# Side-chain replacements in an antibody against a bacterial DUF2442 protein

The target was a bacterial DUF2442 domain-containing protein, possibly represented here by a single domain. The antibody Fv was modelled against a site made of β-strands and their adjoining loops.

Target sequence: MSTVVNSESRMMTVKVTEDLIVAELEDGRIISVPLAWSWRLSEATPQQRNNFELIGNGVGAHWPDVDEDISVHGMLHGMPAVPPKKQAS

Starting heavy and light chains: VH: QVQLVQSGAEVKKPGASVKVSCKASGYTFTKRNINWMRQAPGQGLEWMGWIFAGDADATYADKFQGRVTFTLDTSISTAYMELSRLRSDDTAVYYCARKDSEQGTGQALGIWGQGTLVTVSS VL: DVVMTQSPLSLPVTLGQPASISCRSSQSLETLFGTNYLHWYLQKPGQSPQLLIYEASNRASGVPDRFSGSGSGTDFTLKISRVEAEDVGVYYCMQSLYMRPTFGQGTKLEIK

Structure prediction before any mutation:
């Protein structure tokens, strides 16, 4: 492996609620960010929000129905989405 | 219609390598994981690992680490599993599979290839 | 590693009678949110596995309602209310909560 080993924990699972994206990490932390950080998940149905695949052995999750990726790194470091003009509801 | 179609049966000698293909159709290949399993004759299913087709990030089961490599050719929507230094106990049917997100079955593996028999014999 | 243990391993059943298969996991498969990542598959002779039940209790599309799943945490059950000839094959439980999916040993269902 040629990359520096990342010391950040990996997610075991993720849940999208009405207001939050919540991840349970392998190290026992439960972390969350506002749902509004992902305009794609904000506009998704509950079924689409529940339809995810973990990627990179838990470094992130992918939601295929809305083409969204959320990483543990992004959740921990607070990188909110820039609202696009045509995505304002 | 989502499909995974695998390459045909192979006969190999001990010490050789085998490369099984899994051609995907009916969905955006780069948006999904592909899982690999195997099943020895008369035995249960064994997970070998997965690869995310978007960036080729692969996870291998410990048992296969160092002997198995997952690769992709995204131009033809195809995943590959290569197993090296074959032994007679690697004789098995090898499967690719993915989650059936179109049916919303959560984290279950709902779409399976037809299987590829690999026979390792002296 | 999560160990999945099925019983019985062999299940001869008379046509039209019920059947029940148990699956136990060495670790809880229930998430913080109450979802159980336990799934059931049928592998008919000469075929690939097909999904029957996902998330402990939900039938996959096209699966007859004589199949039902129940349980939570570490103990799960698949029931067939009336066994038909087409139900012959090997049944597997699989967990998908932890990074390494693992399967039970399989339960071979045969008609007596």
């Amino acid at each position: 492996m040629s990359t520096v080993v990342n010391s950040e924990s990996r997610m075991m699972t993720v849940k999208v609620t009405e207001d939050l994206i919540v991840a349970e990490l392998e190290d026992g932390r439960i972390i969350s960010v506002p749902l509004a950080w992902s305009w794609r998940l904000s506009e998704a149905t509950p079924q689409q929000r529940n339809n995810f695949e973990l990627i990179g052995n838990g470094v992130g999750a992918h939601w295929p129905d809305v083409d969204e990726d959320i990483s543990v790194h992004g959740m921990l470091h607070g990188m909110p989405a820039v609202p696009p003009k045509k995505q304002a509801s | 219609q989502v499909q995974l179609v695998q390459s045909g049966a192979e006969v190999k000698k001990p010490g050789a390598s085998v490369k099984v293909s899994c051609k995907a159709s009916g969905y955006t290949f780069t948006k999904r994981n592909i899982n690999w399993m195997r099943q020895a004759p008369g035995q249960g299913l064994e997970w070998m690992g997965w690869i995310f087709a978007g960036d080729a990030d692969a996870t291998y089961a410990d048992k296969f680490q160092g002997r198995v490599t997952f690769t992709l050719d995204t131009s033809i929507s195809t995943a590959y599993m290569e197993l090296s230094r074959l032994r007679s106990d690697d004789t098995a049917v090898y499967y690719c599979a993915r989650k059936d997100s179109e049916q919303g079955t959560g984290q279950a593996l709902g779409i399976w290839g037809q299987g590829t028999l690999v026979t390792v014999s002296s | 590693d999560v160990v999945m243990t099925q019983s019985p391993l062999s299940l001869p059943v008379t046509l039209g009678q019920p059947a029940s298969i148990s699956c136990r996991s060495s670790q809880s498969l229930e998430t913080l949110f109450g979802t159980n990542y336990l799934h059931w598959y049928l592998q008919k002779p000469g075929q690939s596995p097909q999904l029957l039940i996902y998330e402990a209790s939900n039938r996959a599309s096209g699966v007859p309602d004589r199949f039902s799943g129940s349980g939570s945490g570490t103990d799960f059950t698949l029931k067939i209310s009336r066994v038909e000839a087409e139900d012959v094959g090997v049944y597997y439980c699989m967990q998908s909560l932890y990074m390494r999916p693992t399967f039970g040993q399989g339960t071979k269902l045969e008609i007596k």

Residues are numbered sequentially along each chain, without an antibody numbering scheme. All structures and binding outcomes described here came from computation, and none was measured.

## Round 1: light-chain Met99Leu

Light-chain Met99Leu seemed to leave predicted affinity about where it was. In CDR-L3, methionine had rested against target Leu54 and Asn57, while leucine kept Asn57 and reached target Arg10 and Glu26. One set of packing contacts apparently substituted for another, and the starting sequence remained the working design.

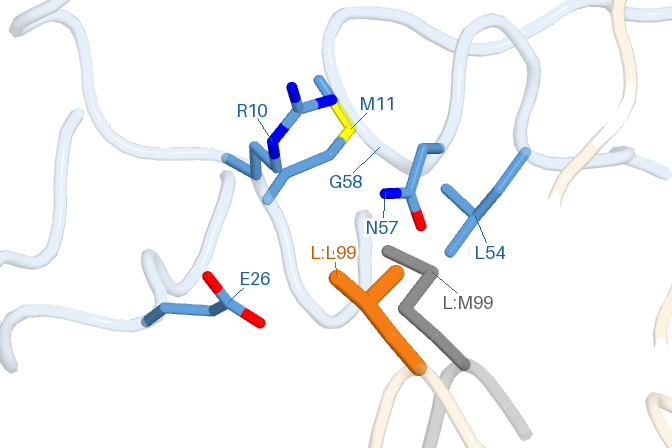
Light-chain Met99Leu, with the old side chain gray, the new one orange and target residues, including Arg10, Glu26, Leu54 and Asn57, blue. Each close-up shows one of several predicted models, with close polar atoms joined by dashes; a bond that most other predictions lack is treated as absent in the text.

## Round 2: heavy-chain Arg32Ala

Within the heavy chain, Arg32Ala decreased predicted affinity. This CDR-H1 arginine had formed a salt bridge with target Glu53 and leaned on target Pro64. The variant could not be placed reliably, but alanine has neither the charge nor the reach to do the same work.

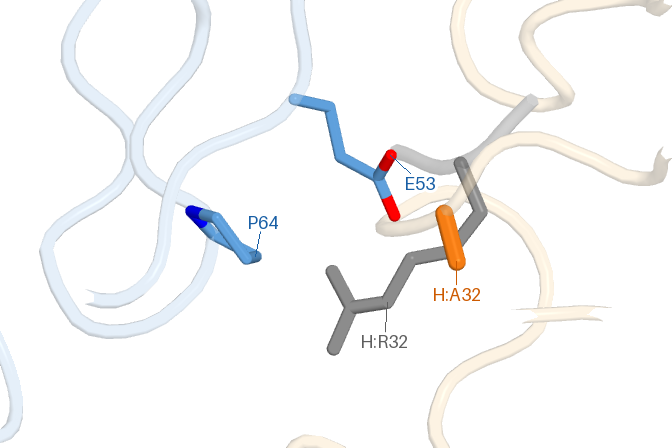
Heavy-chain Arg32Ala beside target Glu53 and Pro64.

## Round 3: light-chain Tyr37Ile

With light-chain Tyr37Ile, the target was expected to be held more weakly. The CDR-L1 tyrosine had only grazed target Thr13 and Phe52, and no dependable pose emerged for isoleucine. Such faint contacts did not explain the loss, though the ring may have helped support nearby loops.

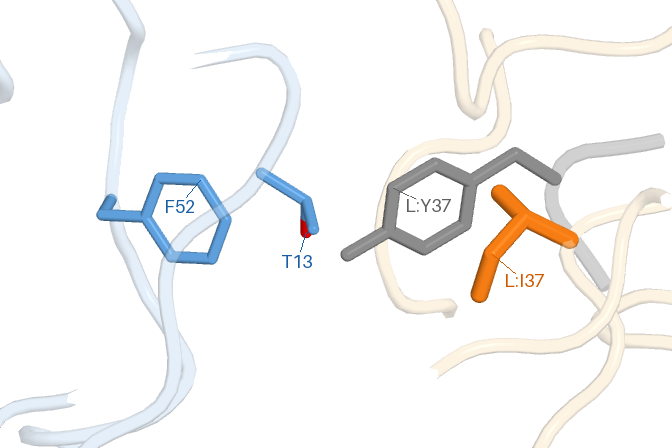
Light-chain Tyr37Ile near target Thr13 and Phe52.

## Round 4: heavy-chain Phe52Tyr + Gly104Pro + light-chain Phe33Leu

Where heavy-chain Phe52Tyr + Gly104Pro + light-chain Phe33Leu were made, computed affinity fell sharply. Heavy-chain Phe52 had lain against target Ile55, and light-chain Phe33 against target Lys15 and Val22, while heavy-chain Gly104 had no lasting contact. The added hydroxyl, a stiffer CDR-H3 or the lost light-chain ring could each have mattered, but the new pose was uncertain and the effects inseparable.

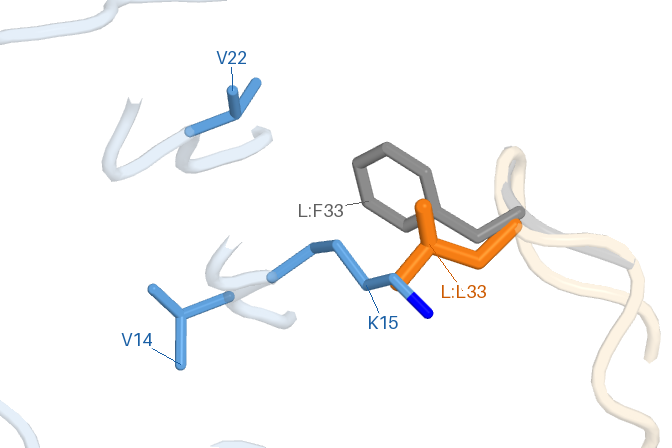
Light-chain Phe33Leu, laid onto the earlier pose, with target Val14, Lys15 and Val22.

## Round 5: heavy-chain Ser101Asn + light-chain Phe33Leu + Tyr37Asn

Heavy-chain Ser101Asn + light-chain Phe33Leu + Tyr37Asn seemed to diminish predicted affinity greatly. The CDR-H3 serine had made a backbone hydrogen bond to target Asn51, whose fate was unclear without a trustworthy model of the complex. Losing both aromatic side chains from these CDR-L1 positions was a plausible cost, although no single replacement could be blamed.

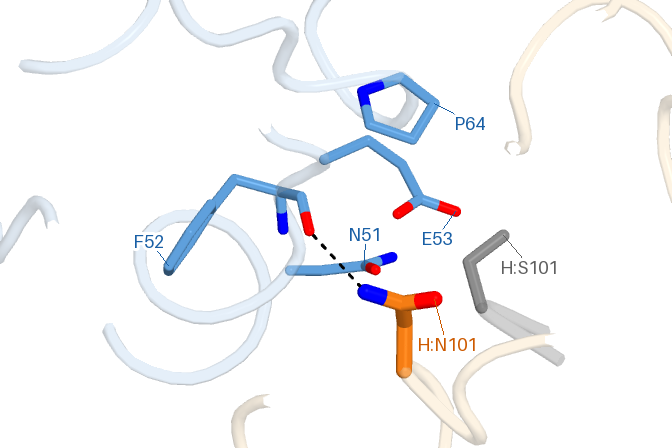
Heavy-chain Ser101Asn with target Asn51, Phe52, Glu53 and Pro64.

## Round 6: heavy-chain Asp57Glu + Gly104Asp + light-chain Leu32Ala

Within the binder, heavy-chain Asp57Glu + Gly104Asp + light-chain Leu32Ala lowered modelled affinity. Heavy-chain Asp57 had merely brushed target Gly56, and heavy-chain Gly104 had no regular partner, whereas light-chain Leu32 had nestled against target Glu24 and Ile30. Shortening the leucine may have sacrificed hydrophobic packing, but that replacement was not isolated and the variant's placement was unresolved.

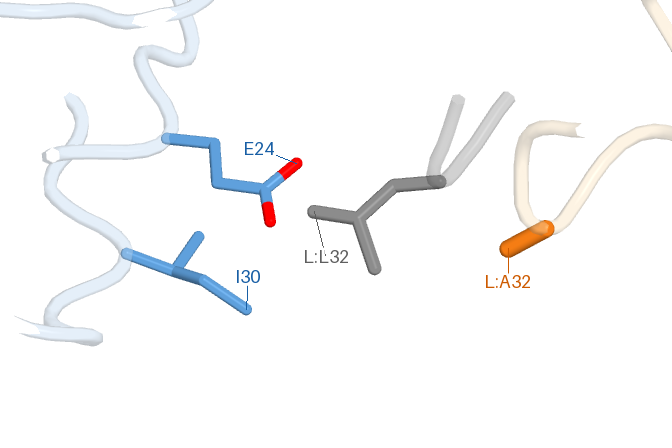
Light-chain Leu32Ala, superimposed on the earlier pose, with target Glu24 and Ile30.

## Round 7: heavy-chain Arg32Met + Asn33Pro + Ser101Glu

With heavy-chain Arg32Met + Asn33Pro + Ser101Glu, the target was predicted to be held far more weakly. Heavy-chain Arg32 had paired with target Glu53, and heavy-chain Asn33 had hydrogen-bonded to that glutamate and to the backbone of target Leu54. No convincing pose emerged. Methionine lacks charge, proline cannot donate hydrogen bonds and glutamate might repel target Glu53, so together they probably dismantled this polar network.

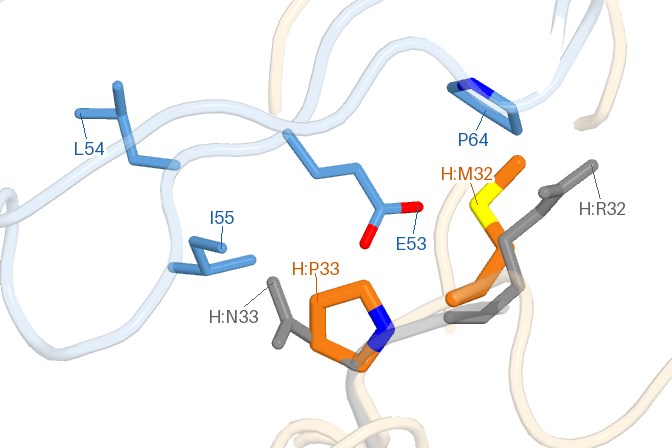
Heavy-chain Arg32Met + Asn33Pro, laid onto the earlier pose, with target Glu53, Leu54, Ile55 and Pro64.

## Round 8: heavy-chain Lys31Asp

Where heavy-chain Lys31Asp was made, predicted affinity climbed. The CDR-H1 lysine's salt bridge with target Asp67 gave way to a hydrogen bond with target His62 and packing against target Pro64. Elsewhere, heavy-chain Lys99 gained a salt bridge to target Glu53, heavy-chain Arg32 packed against the same glutamate, and heavy-chain Thr59 met target Asn57.

The shorter side chain may have let the heavy chain settle more closely, repaying the lost salt bridge. This variant became the working design.

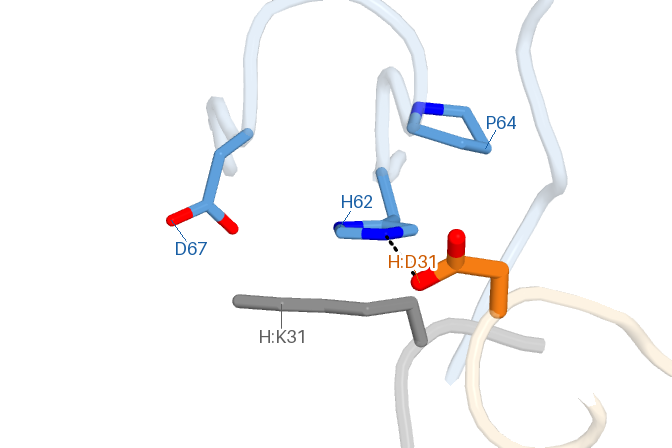
Heavy-chain Lys31Asp with target His62, Pro64 and Asp67.

## Round 9: light-chain Leu97Gly

Light-chain Leu97Gly seemed to diminish computed affinity. In CDR-L3, leucine's packing against target Thr13 was exchanged for a backbone hydrogen bond to that residue. The heavy chain gained hydrogen bonds too, but its Arg32 lost the salt bridge to target Glu53. The new bonds apparently did not cover these losses.

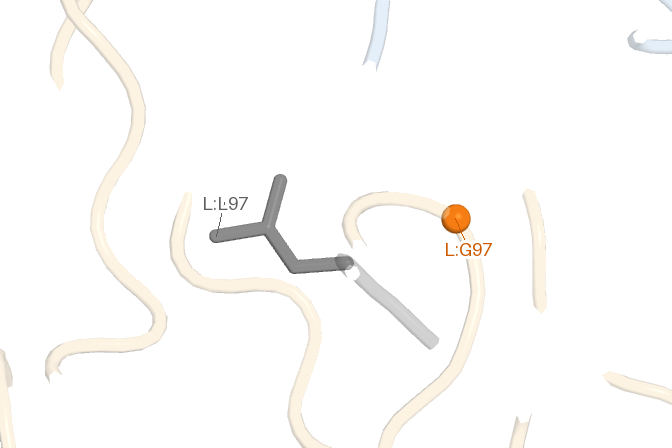
Light-chain Leu97Gly, with the old binder laid onto the new pose and no target residue near enough to draw.

## Round 10: light-chain Leu97Ile

Within the light chain, Leu97Ile decreased predicted affinity steeply. Isoleucine touched target Met12 in place of Thr13, and the binder shifted. Heavy-chain Asp31 left target Pro64 and approached the like-charged target Asp67, while heavy-chain Lys99 lost its salt bridge. Taken with the glycine result, this suggested that the position needed leucine's shape as well as its bulk, since isoleucine branches closer to the backbone.

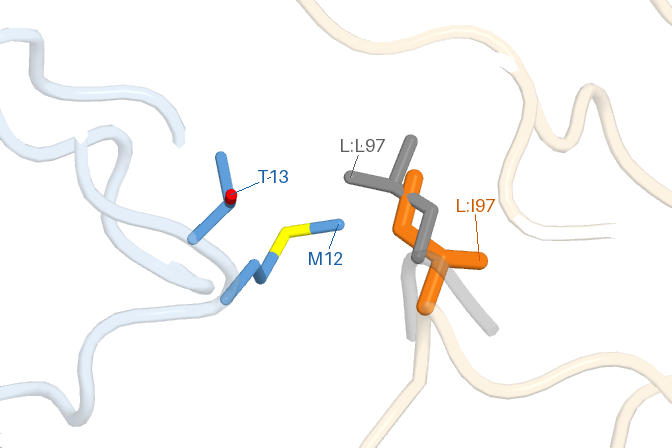
Light-chain Leu97Ile beside target Met12 and Thr13.

## Round 11: heavy-chain Phe52Asp

With heavy-chain Phe52Asp, a much weaker hold on the target was expected. In the working design, this CDR-H2 ring covered target Ile55 and His62. The variant had no reliable pose, but a small, charged carboxylate is costly to bury and was presumably a poor partner for that patch.

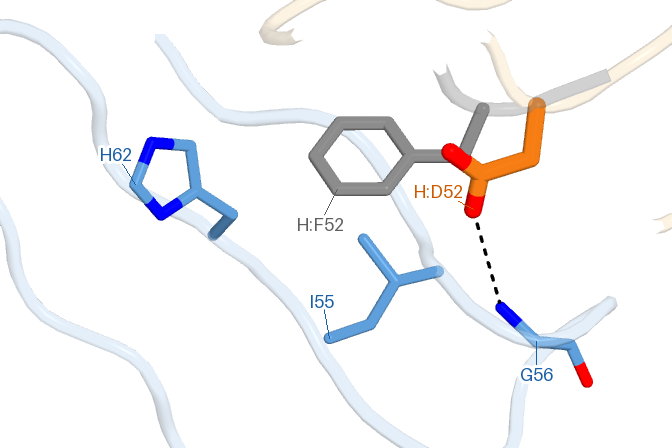
Heavy-chain Phe52Asp with target Ile55, Gly56 and His62.

## Round 12: heavy-chain Asp31Lys + light-chain Leu32Ile + Tyr98Arg

Where heavy-chain Asp31Lys + light-chain Leu32Ile + Tyr98Arg were made, modelled affinity was roughly preserved. The restored lysine touched target Pro64 but made no hydrogen bond to target His62, and heavy-chain Lys99 lost its salt bridge. Light-chain Ile32 retained target Glu24 and Ile30, and light-chain Arg98 lay against target Met12 as tyrosine had. The light-chain replacements may have offset the reversal of round 8, but the working design stayed unchanged.

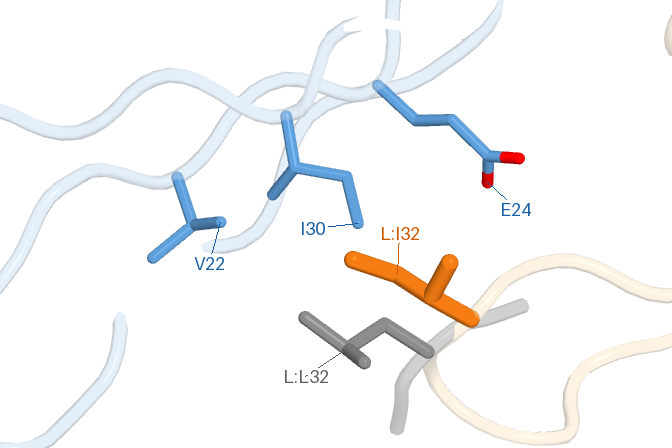
Light-chain Leu32Ile with target Val22, Glu24 and Ile30.

## Round 13: light-chain Leu32Ile

Alone, light-chain Leu32Ile seemed to leave predicted affinity essentially intact. Both residues made a backbone hydrogen bond to target Glu24 and contacted target Ile30, with isoleucine also packing against the glutamate. Either branched hydrophobic side chain appeared to fit this CDR-L1 position, and leucine was retained.

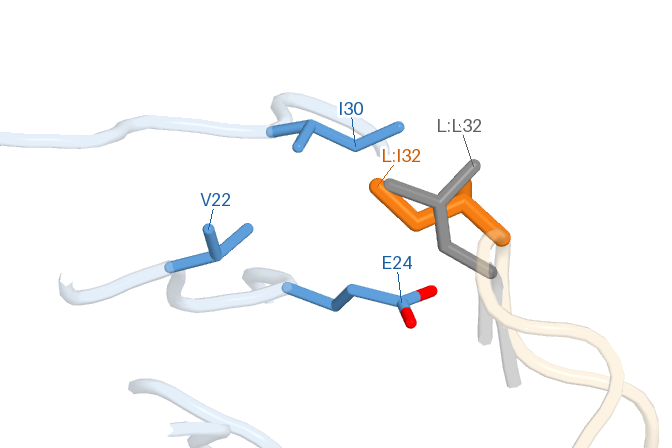
Light-chain Leu32Ile next to target Val22, Glu24 and Ile30.

## Round 14: light-chain Phe33Met

Within the light chain, Phe33Met greatly reduced computed affinity. The CDR-L1 phenylalanine had spanned target Lys15, Thr17 and Val22, whereas the methionine variant could not be positioned with confidence. A flat, rigid ring probably covered this surface better than an aliphatic chain, a reading consistent with both combinations containing light-chain Phe33Leu.

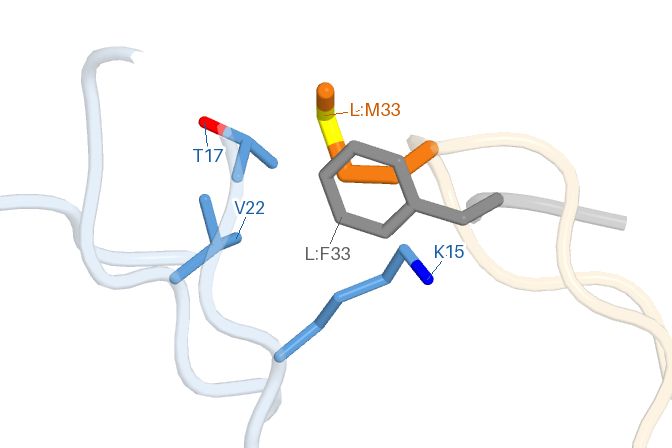
Light-chain Phe33Met with target Lys15, Thr17 and Val22.

## Round 15: heavy-chain Thr59Lys

With heavy-chain Thr59Lys, the target was predicted to be held much more loosely. Both CDR-H2 side chains touched target Asn57, and heavy-chain Trp50 even gained contacts with target Gly56 and Asn57. However, target Glu53 lost its salt bridge with heavy-chain Lys99 and its packing with heavy-chain Arg32, and light-chain Leu97 left target Thr13. Accommodating the long, charged lysine may have disturbed the wider interface.

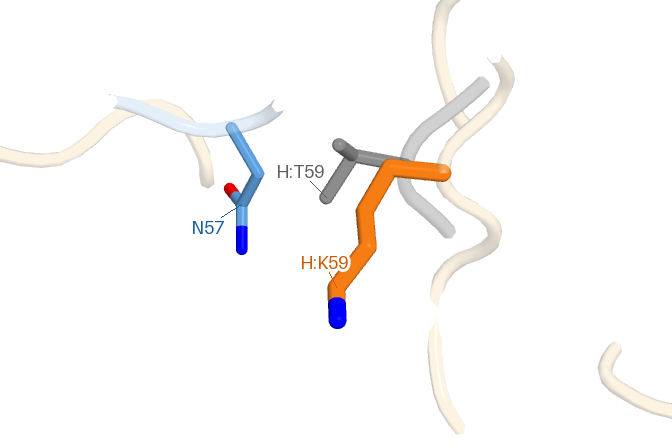
Heavy-chain Thr59Lys beside target Asn57.

## Round 16: light-chain Met99Leu

Where light-chain Met99Leu was made again, predicted affinity rose. In this working design, methionine lay against target Glu26, Asn57 and Gly58, while leucine met target Arg10 and Met12, perhaps finding more nonpolar surface. Only heavy-chain Lys31Asp distinguished this background from that of round 1, suggesting that a replacement's value can depend on the other chain. The leucine joined the working design.

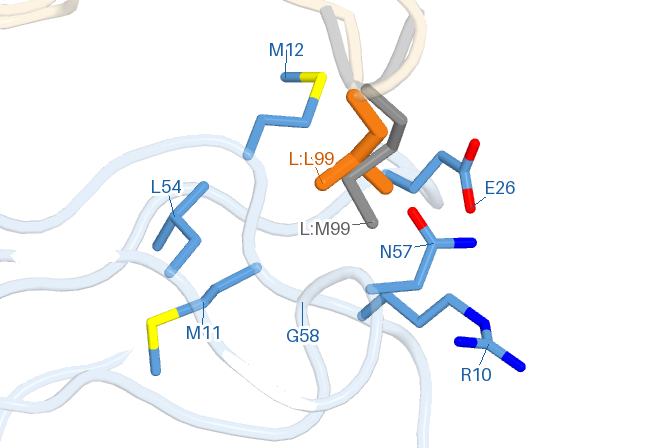
Light-chain Met99Leu among target residues including Arg10, Met12, Glu26, Asn57 and Gly58.

## Round 17: light-chain Thr35Glu + Ser96Thr + Tyr98His

Light-chain Thr35Glu + Ser96Thr + Tyr98His seemed to enhance predicted affinity. In CDR-L1, Glu35 formed a salt bridge with target Lys15, where threonine had lacked a stable partner. In CDR-L3, neither serine nor threonine at position 96 engaged the target consistently, and His98 kept tyrosine's contact with target Met12. Heavy-chain Lys99 gained a hydrogen bond to the backbone of target Phe52, while heavy-chain Asp31 lost its bond to target His62.

The salt bridge was a plausible contributor, but no variant isolated it. All three replacements were carried forward.

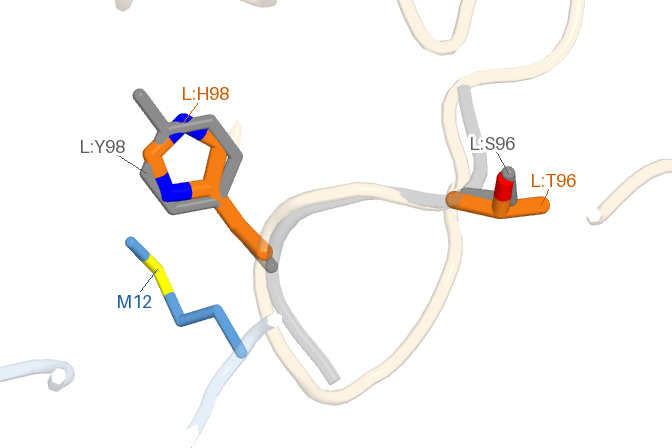
Light-chain Ser96Thr + Tyr98His with target Met12.

## The resulting design and what the target wants

The round 17 variant was the best overall, with predicted binding far better than at the start. It carried heavy-chain Lys31Asp and light-chain Thr35Glu + Ser96Thr + Tyr98His + Met99Leu, and its interface was modelled with confidence.

Final sequences: VH: QVQLVQSGAEVKKPGASVKVSCKASGYTFTDRNINWMRQAPGQGLEWMGWIFAGDADATYADKFQGRVTFTLDTSISTAYMELSRLRSDDTAVYYCARKDSEQGTGQALGIWGQGTLVTVSS VL: DVVMTQSPLSLPVTLGQPASISCRSSQSLETLFGENYLHWYLQKPGQSPQLLIYEASNRASGVPDRFSGSGSGTDFTLKISRVEAEDVGVYYCMQTLHLRPTFGQGTKLEIK

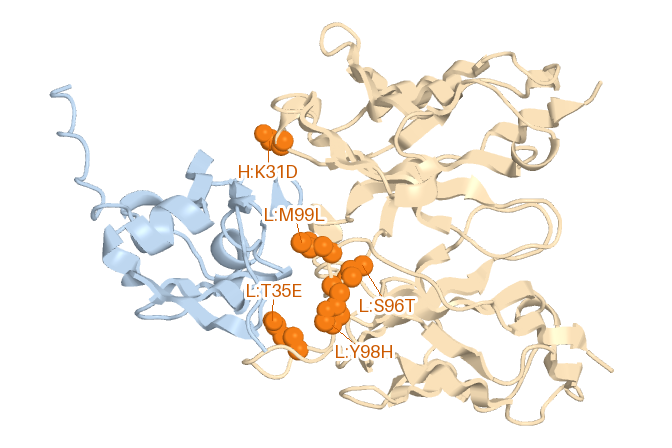
The final complex, with the target pale blue, the binder pale orange and side chains differing from the start shown as orange spheres.

On the heavy chain, the predictions favored a polar network around target Glu53, with positive charges from Arg32 and Lys99 and hydrogen bonds from Asn33. Beside it, they favored heavy-chain Phe52 over target Ile55 and His62, the compact heavy-chain Thr59 against target Asn57, and the short heavy-chain Asp31 near target Pro64.

On the light chain, they favored well-fitted packing: leucine or isoleucine at position 32 against target Ile30, an aromatic ring at 33 over target Lys15 and Val22, and leucine at 97 against target Thr13. Light-chain Tyr37 was worth keeping, and light-chain Leu99 helped once heavy-chain Asp31 was present. Light-chain position 98 accepted several side chains against target Met12, and an acid at light-chain position 35, facing target Lys15, belonged to the best combination.

The predictions argued against stripping target Glu53 of its partners, trading either contacting phenylalanine for a non-aromatic residue, or placing lysine at heavy-chain position 59. They also cautioned against treating similar side chains as interchangeable, since isoleucine was tolerated in place of light-chain Leu32 but very costly in place of light-chain Leu97.